Designing an antibody Fv against RaiA

The starting design is an antibody Fv that sits across a helix and the neighbouring strands of RaiA, the ribosome-associated translation inhibitor of a candidate division TA06 bacterium. Every structure and every verdict on binding here is computed, not measured.

Target: MKNKLELTARHFDLTDNIRDFVEKKLTKFDKHNKYIINMRMVLEQENNRNHVELTIKTRDTIFSSKDEGYDLYISIDNVVDKMHSQLFKHRELFETRRKSS

Starting design: VH: QVQLVQSGSEVKKPGASVKVSCKASGYTFKKYGISWVRQAPGQGLEWMGWINPRLGITKYGNNLQGRVTVTTDTSTATAYMEVRSLTSDDTAVYYCARADMSSDDYGIDVWGQGTLVTVSS VL: DVVMTQSPLSLPVTLGQPASISCRSSQSLLLRDGSNQLNWFQQRPGQSPRRLIYKASNRDSGVPDRFSGSGSGTTFTLKISRVEAEDVGIYYCMQVFDYSVTFGQGTKVEIK

Here is the predicted structure of the unmutated complex.
């Protein structure tokens, strides 16, 4: 899964600790590897707040999740959790359409 | 329904420690944070700290950071708060409350019933 | 810390009349998405606090529409359009913007 990830940090240095944390959190999407085309995470620091956006491009559509806060690791975890919920809900709808067609 | 049920009231002597439990039910425990707030008799609300049970990350109020520890046990959906080195100034009702883990609302939505801790010599 | 300042601290009101409570923050609570990280709570005598308003202006579920919140940045207001006997209690604003969460001092609402 990590070879499909583009990780960008703006206005601060991307450390190995941050990269390792992101990659570990994204392993929950490994079961969807054939469905996912790529993933992009943008980390931005401004005015002592962190902004995190995760975008996952799939064969069907593009999913996005965002978070903002004082703790970067919390914001990364939140966008991943929101994304997981979106993908789970969409897979249910996709399975329903596929069976009815 | 979302519920936070706290342990019963306690009477402590100065210098002791107290540990208050907060059992959560009616929601996915790892989807929300837990805040702790206290209220001395006739006084306002004082935020003590917060924990993210998914990451184990904590935050503490500036005045209490050295004496307060918050923890969770995710297997029992229970949060704990401990205050060490109690003084009479620590006599208060202690509340646990569910906090949103979203960046746009770390706020408190559901409160426990409160636990009275009385510190007397 | 962000200092939250409420006024008035004591608010005697007449049943059926409006009431207004002010809250100021020592710094802006406005996020980049346009939302304000301020909540209002009601604490009735002998009870746990209850959330009334989140993000400055959104009423929580089950809160009567006589309660409304407004304001942005550093200045916020809670209004009760027609005070009822059940509205007696202490009202708190709370900021969730800063690293540490802080409350206003509270405003005691009483029927005169």
């Amino acid at each position: 899964m990590k070879n499909k990830l583009e990780l960008t940090a703006r206005h601060f240095d991307l450390t190995d600790n941050i990269r390792d944390f992101v990659e570990k959190k994204l392993t929950k999407f490994d079961k969807h590897n054939k469905y996912i085309i790529n993933m992009r995470m943008v980390l931005e620091q401004e005015n002592n707040r962190n902004h995190v956006e995760l975008t996952i491009k799939t064969r069907d559509t593009i999913f996005s999740s965002k978070d903002e806060g004082y703790d970067l690791y919390i914001s990364i975890d939140n966008v991943v959790d929101k994304m997981h919920s979106q993908l789970f809900k969409h897979r249910e709808l996709f399975e329903t359409r596929r069976k009815s067609s | 329904q979302v519920q936070l049920v706290q342990s019963g009231s306690e009477v402590k002597k100065p210098g002791a420690s107290v540990k208050v439990s907060c059992k959560a039910s009616g929601y996915t425990f790892k989807k929300y944070g837990i805040s702790w707030v206290r209220q001395a008799p006739g006084q306002g609300l004082e935020w003590m700290g917060w924990i993210n049970p998914r990451l184990g990350i904590t935050k503490y109020g500036n005045n209490l950071q050295g004496r307060v520890t918050v923890t969770t046990d995710t297997s029992t959906a229970t949060a704990y708060m401990e205050v060490r080195s109690l003084t009479s100034d620590d006599t208060a009702v202690y509340y646990c409350a569910r906090a949103d883990m979203s960046s746009d609302d770390y706020g408190i939505d559901v409160w426990g019933q409160g636990t009275l801790v009385t510190v007397s010599s | 810390d962000v200092v939250m300042t409420q006024s008035p601290l004591s608010l005697p009101v007449t049943l059926g009349q409006p009431a207004s409570i002010s809250c100021r923050s020592s710094q802006s609570l406005l996020l980049r998405d346009g939302s304000n990280q301020l909540n209002w709570f009601q604490q009735r005598p002998g009870q746990s606090p209850r959330r009334l308003i989140y993000k400055a202006s959104n009423r929580d579920s089950g809160v009567p529409d006589r309660f409304s919140g407004s304001g942005s940045g550093t200045t916020f207001t809670l209004k009760i359009s027609r005070v009822e006997a059940e509205d007696v209690g202490i009202y708190y604003c709370m900021q969730v913007f800063d690293y540490s969460v802080t409350f206003g001092q509270g405003t005691k609402v009483e029927i005169k």

H: and L: mark the binder's heavy and light chains, each numbered sequentially, and residues without a prefix belong to the target. On the helix, H:W50, H:L55 and H:I57 gather around I74, while H:R54 and H:K31 form salt bridges with D77 and D81, respectively. In CDR-H3, the H:M101 backbone hydrogen-bonds to N78, and H:S103 to D67 and the E68 backbone. On the strands, L:R32 pairs with E44 and E46, L:L31 rests against E68, and L:F97 lies along R49.

1. The predicted effect of H:L55I+H:S102D+L:L31R on binding, judged against the starting design, is a large reduction. Beforehand, H:L55 rests on I74 and D77, H:S102 grazes D67, N78 and K82, and L:L31 meets E68. The variant cannot be placed reliably, so its contacts are unknown, though an aspartate near D67 may be repelled. The start remains the working design.

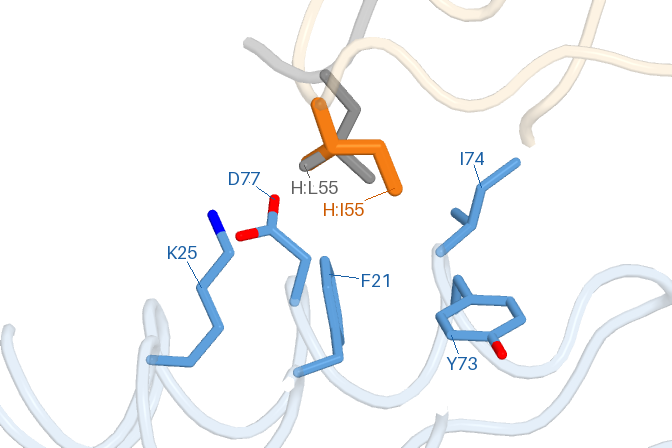
H:L55I beside target F21, I74 and D77, with the old side chain gray, the new one orange and target residues blue. In every panel, a dashed line is a polar contact in that particular model; the text counts only contacts that most of the models share.

2. For H:L55F+H:S102N+L:D98E, predicted binding moves steeply downward. H:S102 and L:D98 only skim the target, the latter at Y70, whereas H:L55 sits directly against the helix. A bulky ring there is a plausible cause, but no dependable pose emerges to show it.

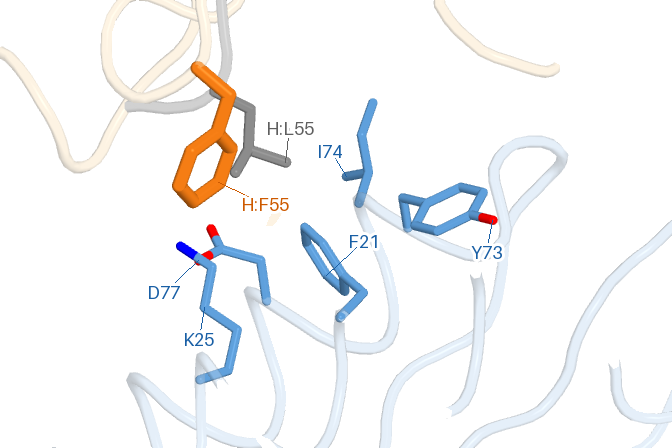
H:L55F near target F21, I74 and D77, overlaid on the earlier pose.

3. Modelled binding under H:R54H+H:I57T+H:S103V is severely impaired, and the variant's placement is uncertain. Each edit removes chemistry the working design uses: the charge facing D77, hydrophobic surface against I74, and the hydroxyl beside D67 and E68. Any of these losses could contribute.

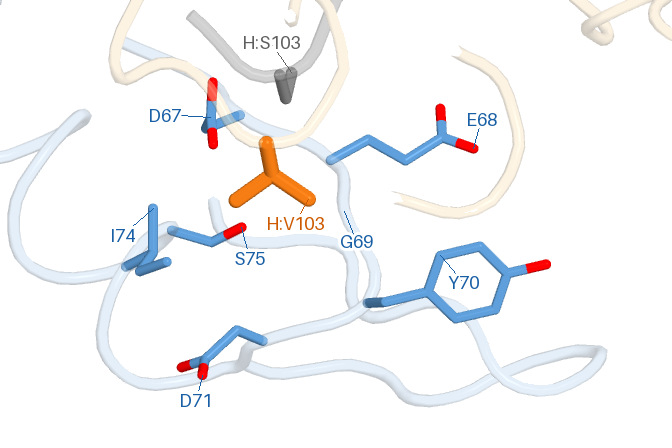
H:S103V near target D67 and E68, overlaid on the earlier pose.

4. Think of H:R54T+H:S103D+L:F97Y as a major downgrade to predicted binding. Threonine cannot keep the salt bridge to D77, aspartate brings negative charge where serine bonds to D67 and E68, and tyrosine adds a hydroxyl to the ring on R49. Poorer charge matching is a reasonable inference, although there is no trustworthy pose.

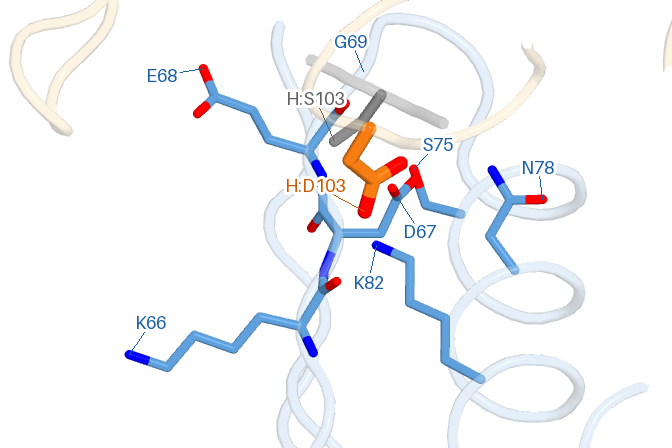
H:S103D near target D67, E68 and K82, overlaid on the earlier pose.

5. With H:L55F+H:I57V installed, the Fv is expected to be a far inferior binder. Both original side chains cover I74; one grows and the other shrinks. The new contacts cannot be read, but since both stay hydrophobic, the result suggests that shape matters on this patch.

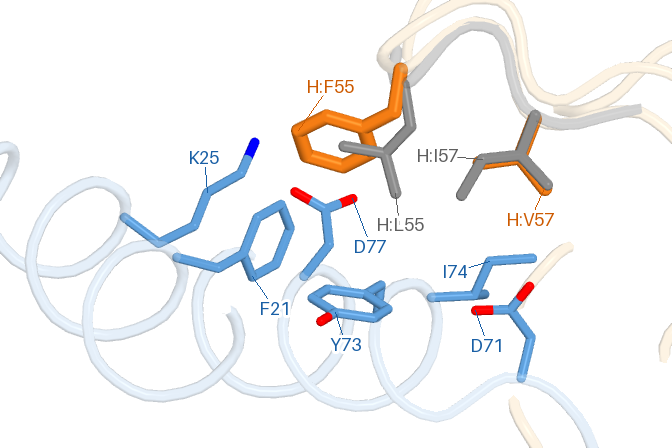
H:L55F+H:I57V near target F21, Y73 and I74, overlaid on the earlier pose.

6. With H:S103P+L:R32Y+L:F97V, the modelled complex seems much more loosely bound and has no settled arrangement. Proline cannot donate serine's hydrogen bonds, tyrosine cannot replace arginine's salt bridges to E44 and E46, and valine offers R49 less surface. Their individual costs cannot be separated.

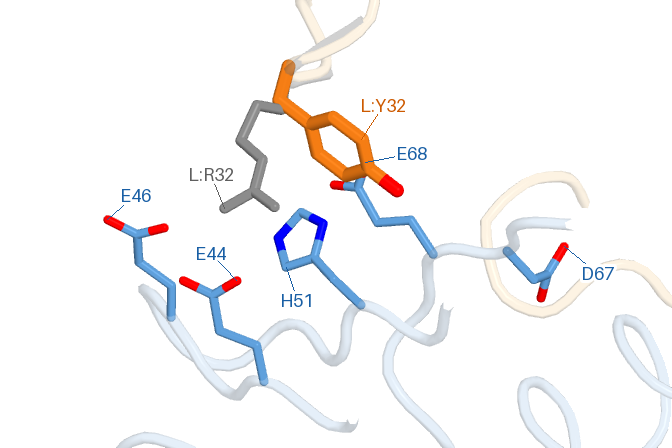
L:R32Y near target E44, E46 and H51, overlaid on the earlier pose.

7. The predicted effect of H:S102R+L:D98N on binding is an improvement. Where serine makes only glancing contact, H:R102 forms a salt bridge with E68, despite lying near the positive R49. L:N98 settles against Y70, and H:S103 trades its hydrogen bonds to D67 and E68 for bonding to the Y70 backbone. Both edits make the binder more positive, which probably suits this acidic surface. Both enter the working design.

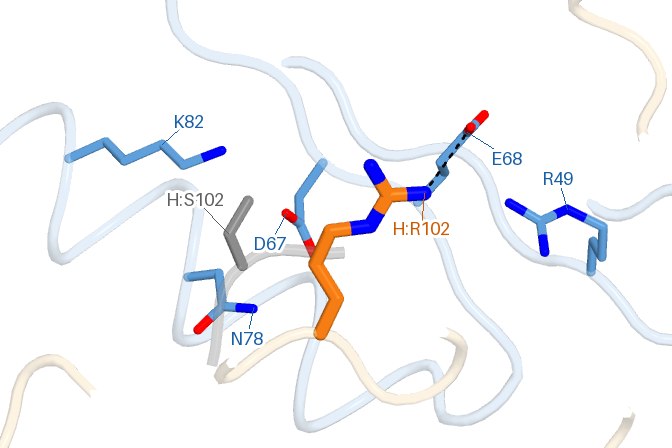
H:S102R among target R49, D67 and E68.

8. For H:R54K+L:V96P, predicted binding moves downward. In the working design, H:R54 pairs with D77 and D81 and hydrogen-bonds to N78. Lysine keeps the salt bridges but loses N78 and sits near the positive K25 and K28. L:P96 just brushes Y70, where valine has no steady contact. The pose shifts and H:K31 lets go of D81 and S85, which may add to the cost. The variant is set aside.

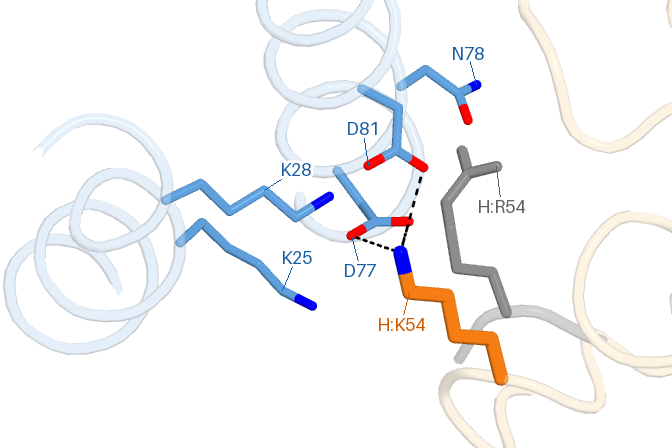
H:R54K among target K25, K28, D77, N78 and D81.

9. Modelled binding under H:N52Y+L:V96P+L:V101P is greatly improved. H:N52 scarcely reaches I74, whereas tyrosine lies against it. L:P96 only grazes Y70, and L:P101, like the valine before it, has no lasting contact. Better burial of I74 and a stiffer CDR-L3 are both possible explanations. The gain comes even though H:K31 loses D81 and S85, and H:R54 loses N78 and nears K25 and K28. All three edits join the working design.

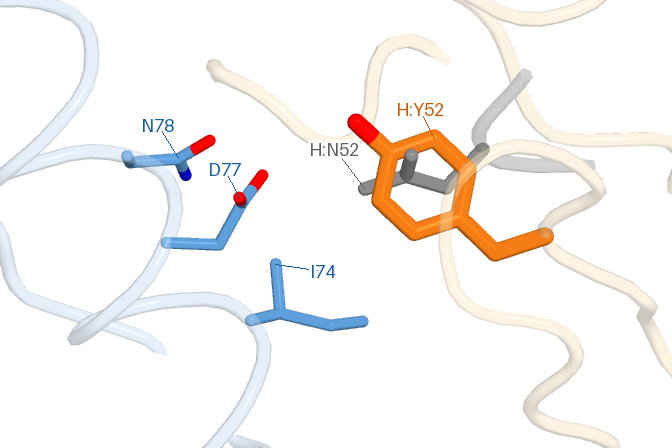
H:N52Y beside target I74, D77 and N78.

10. Think of H:Y52F+H:R102S+H:Y106D as a downgrade to predicted binding. Phenylalanine still covers I74. H:R102, by now paired with D81, gives way to a serine resting on N78. H:Y106 lies against Y70, D71 and I74 and bonds to the backbone of Y70 and D71, but aspartate holds none of these. The pose shifts, and H:K59 loses its salt bridge to D71. The CDR-H3 edits look the likelier causes, and the working design stands.

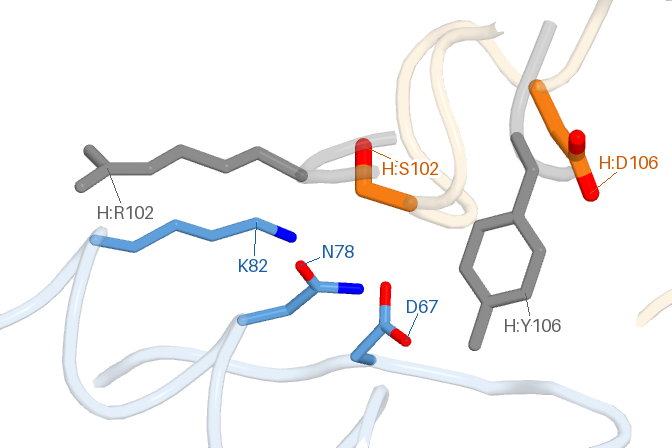
H:Y106D+H:R102S near target D67, N78 and K82, with the old binder overlaid on the new pose.

11. With H:R54N+H:D104T+L:Y99W installed, the Fv is expected to be a much poorer binder. H:N54 hydrogen-bonds to D77 but cannot form arginine's salt bridges with D77 and D81. H:T104 gives up aspartate's salt bridge and backbone hydrogen bond to R49. L:W99 covers Y70 and D71 without tyrosine's bond to the Y70 backbone, and H:Y106 also loses its hydrogen bonds to that loop. New light-chain bonds to R49 apparently do not compensate.

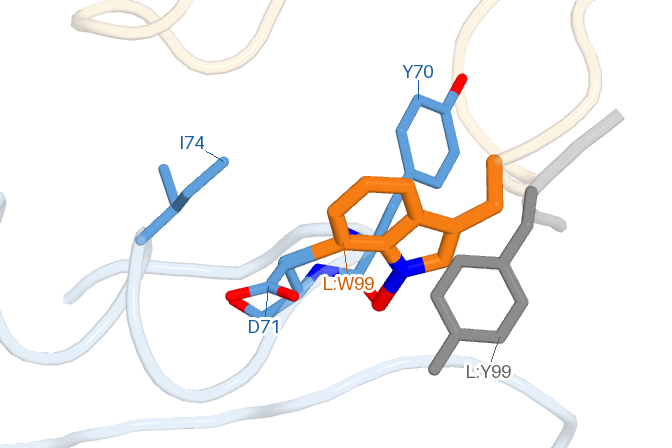
L:Y99W beside target Y70, D71 and I74.

12. With H:R54L+H:D104Q+H:Y106N, the modelled complex seems far more loosely bound. H:L54 merely skims D77, H:Q104 leaves R49 for a faint touch on D67, and H:N106 holds nothing of the Y70, D71 and I74 patch. H:R102 picks up a salt bridge to D77, but the combined loss of charge pairing and aromatic contact probably outweighs it.

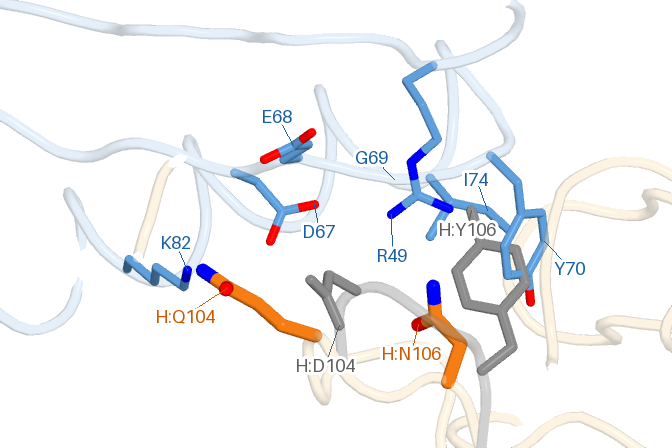
H:Y106N+H:D104Q near target R49, D67, Y70 and I74.

13. The predicted effect of H:R102G+L:N98F on binding, judged against the working design, is a reduction. Glycine removes the salt bridge to D81 and may loosen CDR-H3, where H:D104 and H:Y106 lose hydrogen bonds to R49 and Y70, respectively. L:N98, which now rests on N48, becomes a phenylalanine against R49. H:K59 also parts from D71. Either edit could be responsible.

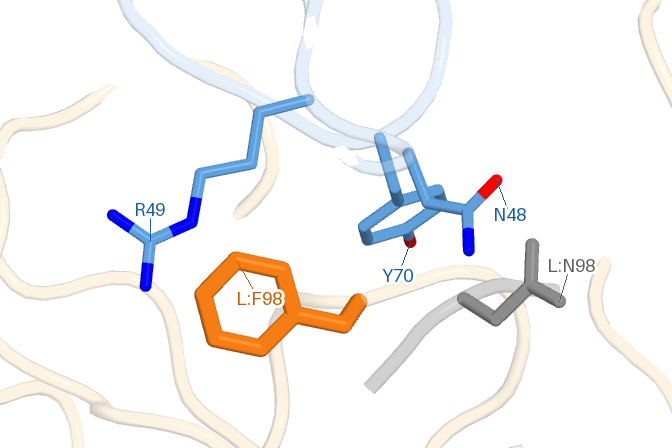
L:N98F beside target N48, R49 and Y70.

14. For H:Y52G+H:R102Y+L:R32T, predicted binding moves sharply downward. The edits strip away the ring on I74, the charge facing D81, and the arginine that engages E44, E46 and H51. No reliable pose results, perhaps because the holds on helix and strands weaken together.

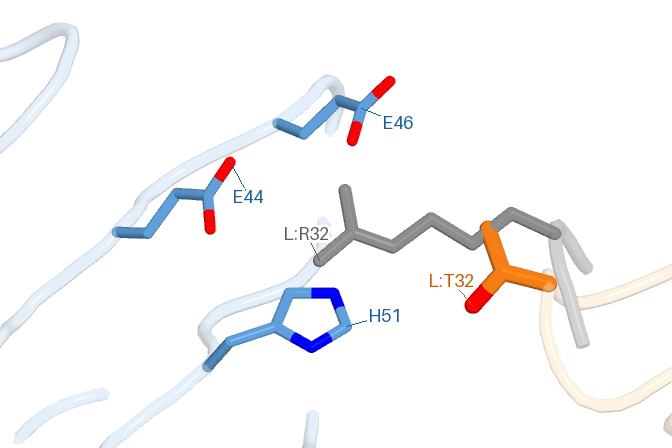
L:R32T near target E44, E46 and H51, overlaid on the earlier pose.

15. Modelled binding under H:M101F+H:R102S is impaired. H:F101 keeps the backbone hydrogen bond to N78 and adds contact with I74, but H:S102 cannot pair with D81 and hardly reaches N78. The pose shifts, moving H:Y106 from Y70 toward D67 and E68. Each variant that removes H:R102 fares worse, which suggests the arginine helps, although it is never changed alone.

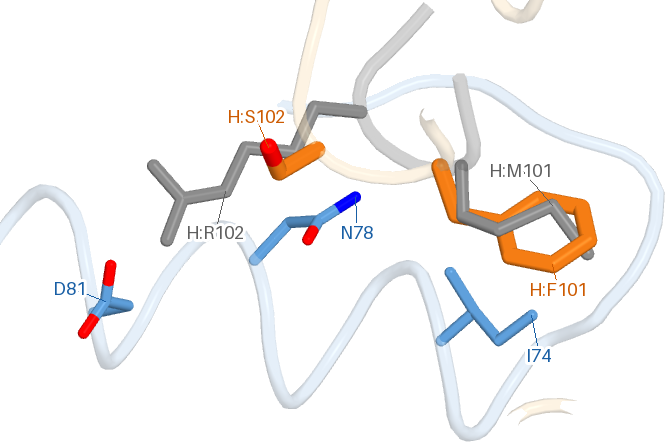
H:M101F+H:R102S beside target I74, N78 and D81.

16. Think of H:R54K+L:D33N+L:S100P as an upgrade to predicted binding. Lysine keeps the salt bridges to D77 and D81 without arginine's closeness to K25 and K28. L:N33 removes a negative charge near E68, while L:P100, like serine, makes no steady contact. H:W50 and H:K59 gain contact with Y70, though H:D104 and H:Y106 lose hydrogen bonds. Reduced repulsion may explain the gain, but H:R54K also appears in variant 8, so lysine cannot be called better in itself. The working design takes all three edits.

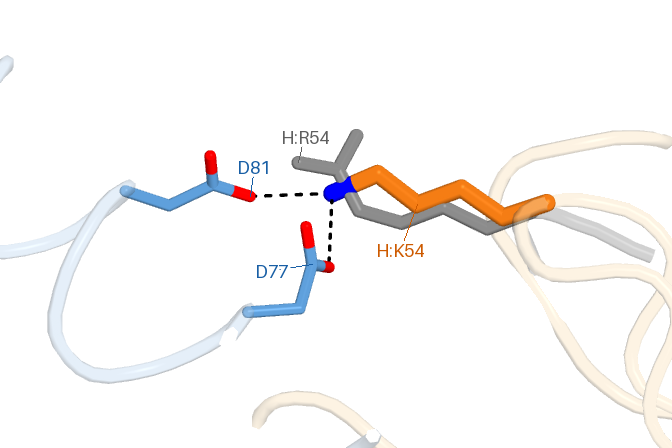
H:R54K facing target D77 and D81.

17. With H:L55Y+H:Y106L+L:F97N installed, the Fv is expected to be a far weaker binder. H:Y55 gains hydrogen bonds to K25 and D77 but leaves I74. H:L106 also loses I74, only brushing E68 and G69. L:N97 keeps the backbone bond to R49 without the ring's packing, and H:K54 loses D81. The added polar contacts seem a poor exchange for these, and the edits are dropped.

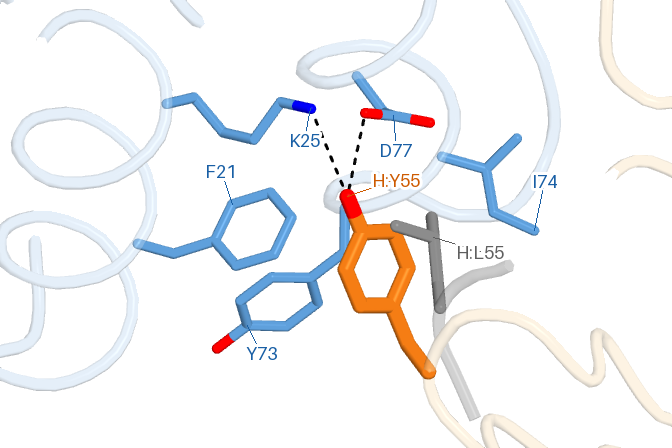
H:L55Y among target F21, K25, I74 and D77.

The best design overall is variant 16, predicted to bind far better than the start, with a confidently modelled interface. It carries H:N52Y+H:R54K+H:S102R+L:D33N+L:V96P+L:D98N+L:S100P+L:V101P.

Final design: VH: QVQLVQSGSEVKKPGASVKVSCKASGYTFKKYGISWVRQAPGQGLEWMGWIYPKLGITKYGNNLQGRVTVTTDTSTATAYMEVRSLTSDDTAVYYCARADMRSDDYGIDVWGQGTLVTVSS VL: DVVMTQSPLSLPVTLGQPASISCRSSQSLLLRNGSNQLNWFQQRPGQSPRRLIYKASNRDSGVPDRFSGSGSGTTFTLKISRVEAEDVGIYYCMQPFNYPPTFGQGTKVEIK

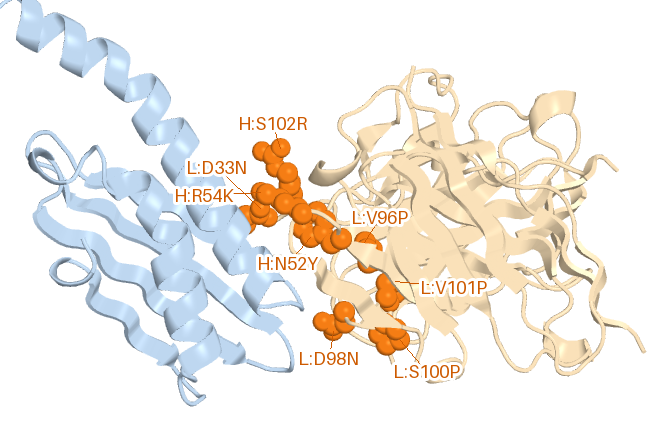
The final complex, with the target pale blue, the binder pale orange and side chains that differ from the start as orange spheres.

The predictions favor a binder that surrounds I74 with hydrophobic side chains and meets the nearby acids with positive charge. H:W50, H:Y52 and H:Y106 supply rings around I74, alongside H:L55 and H:M101, while H:W50 and L:Y99 cover Y70 and L:F97 lies against R49. The charged anchors are lysine or arginine at H:54 for D77 and D81, H:K59 for D71, and L:R32 for E44 and E46. The favored designs also carry arginine at H:102, although it is not among the final contacts, along with neutral asparagines at L:33 and L:98 and prolines that may brace CDR-L3.

The predictions argue against uncharged residues at H:54 or L:32, aromatic rings in place of H:L55, smaller side chains in place of H:Y106, replacement of H:S103, and new acids in CDR-H3. Because every variant combines edits, these preferences are inferred from recurring patterns and are not established for any single position.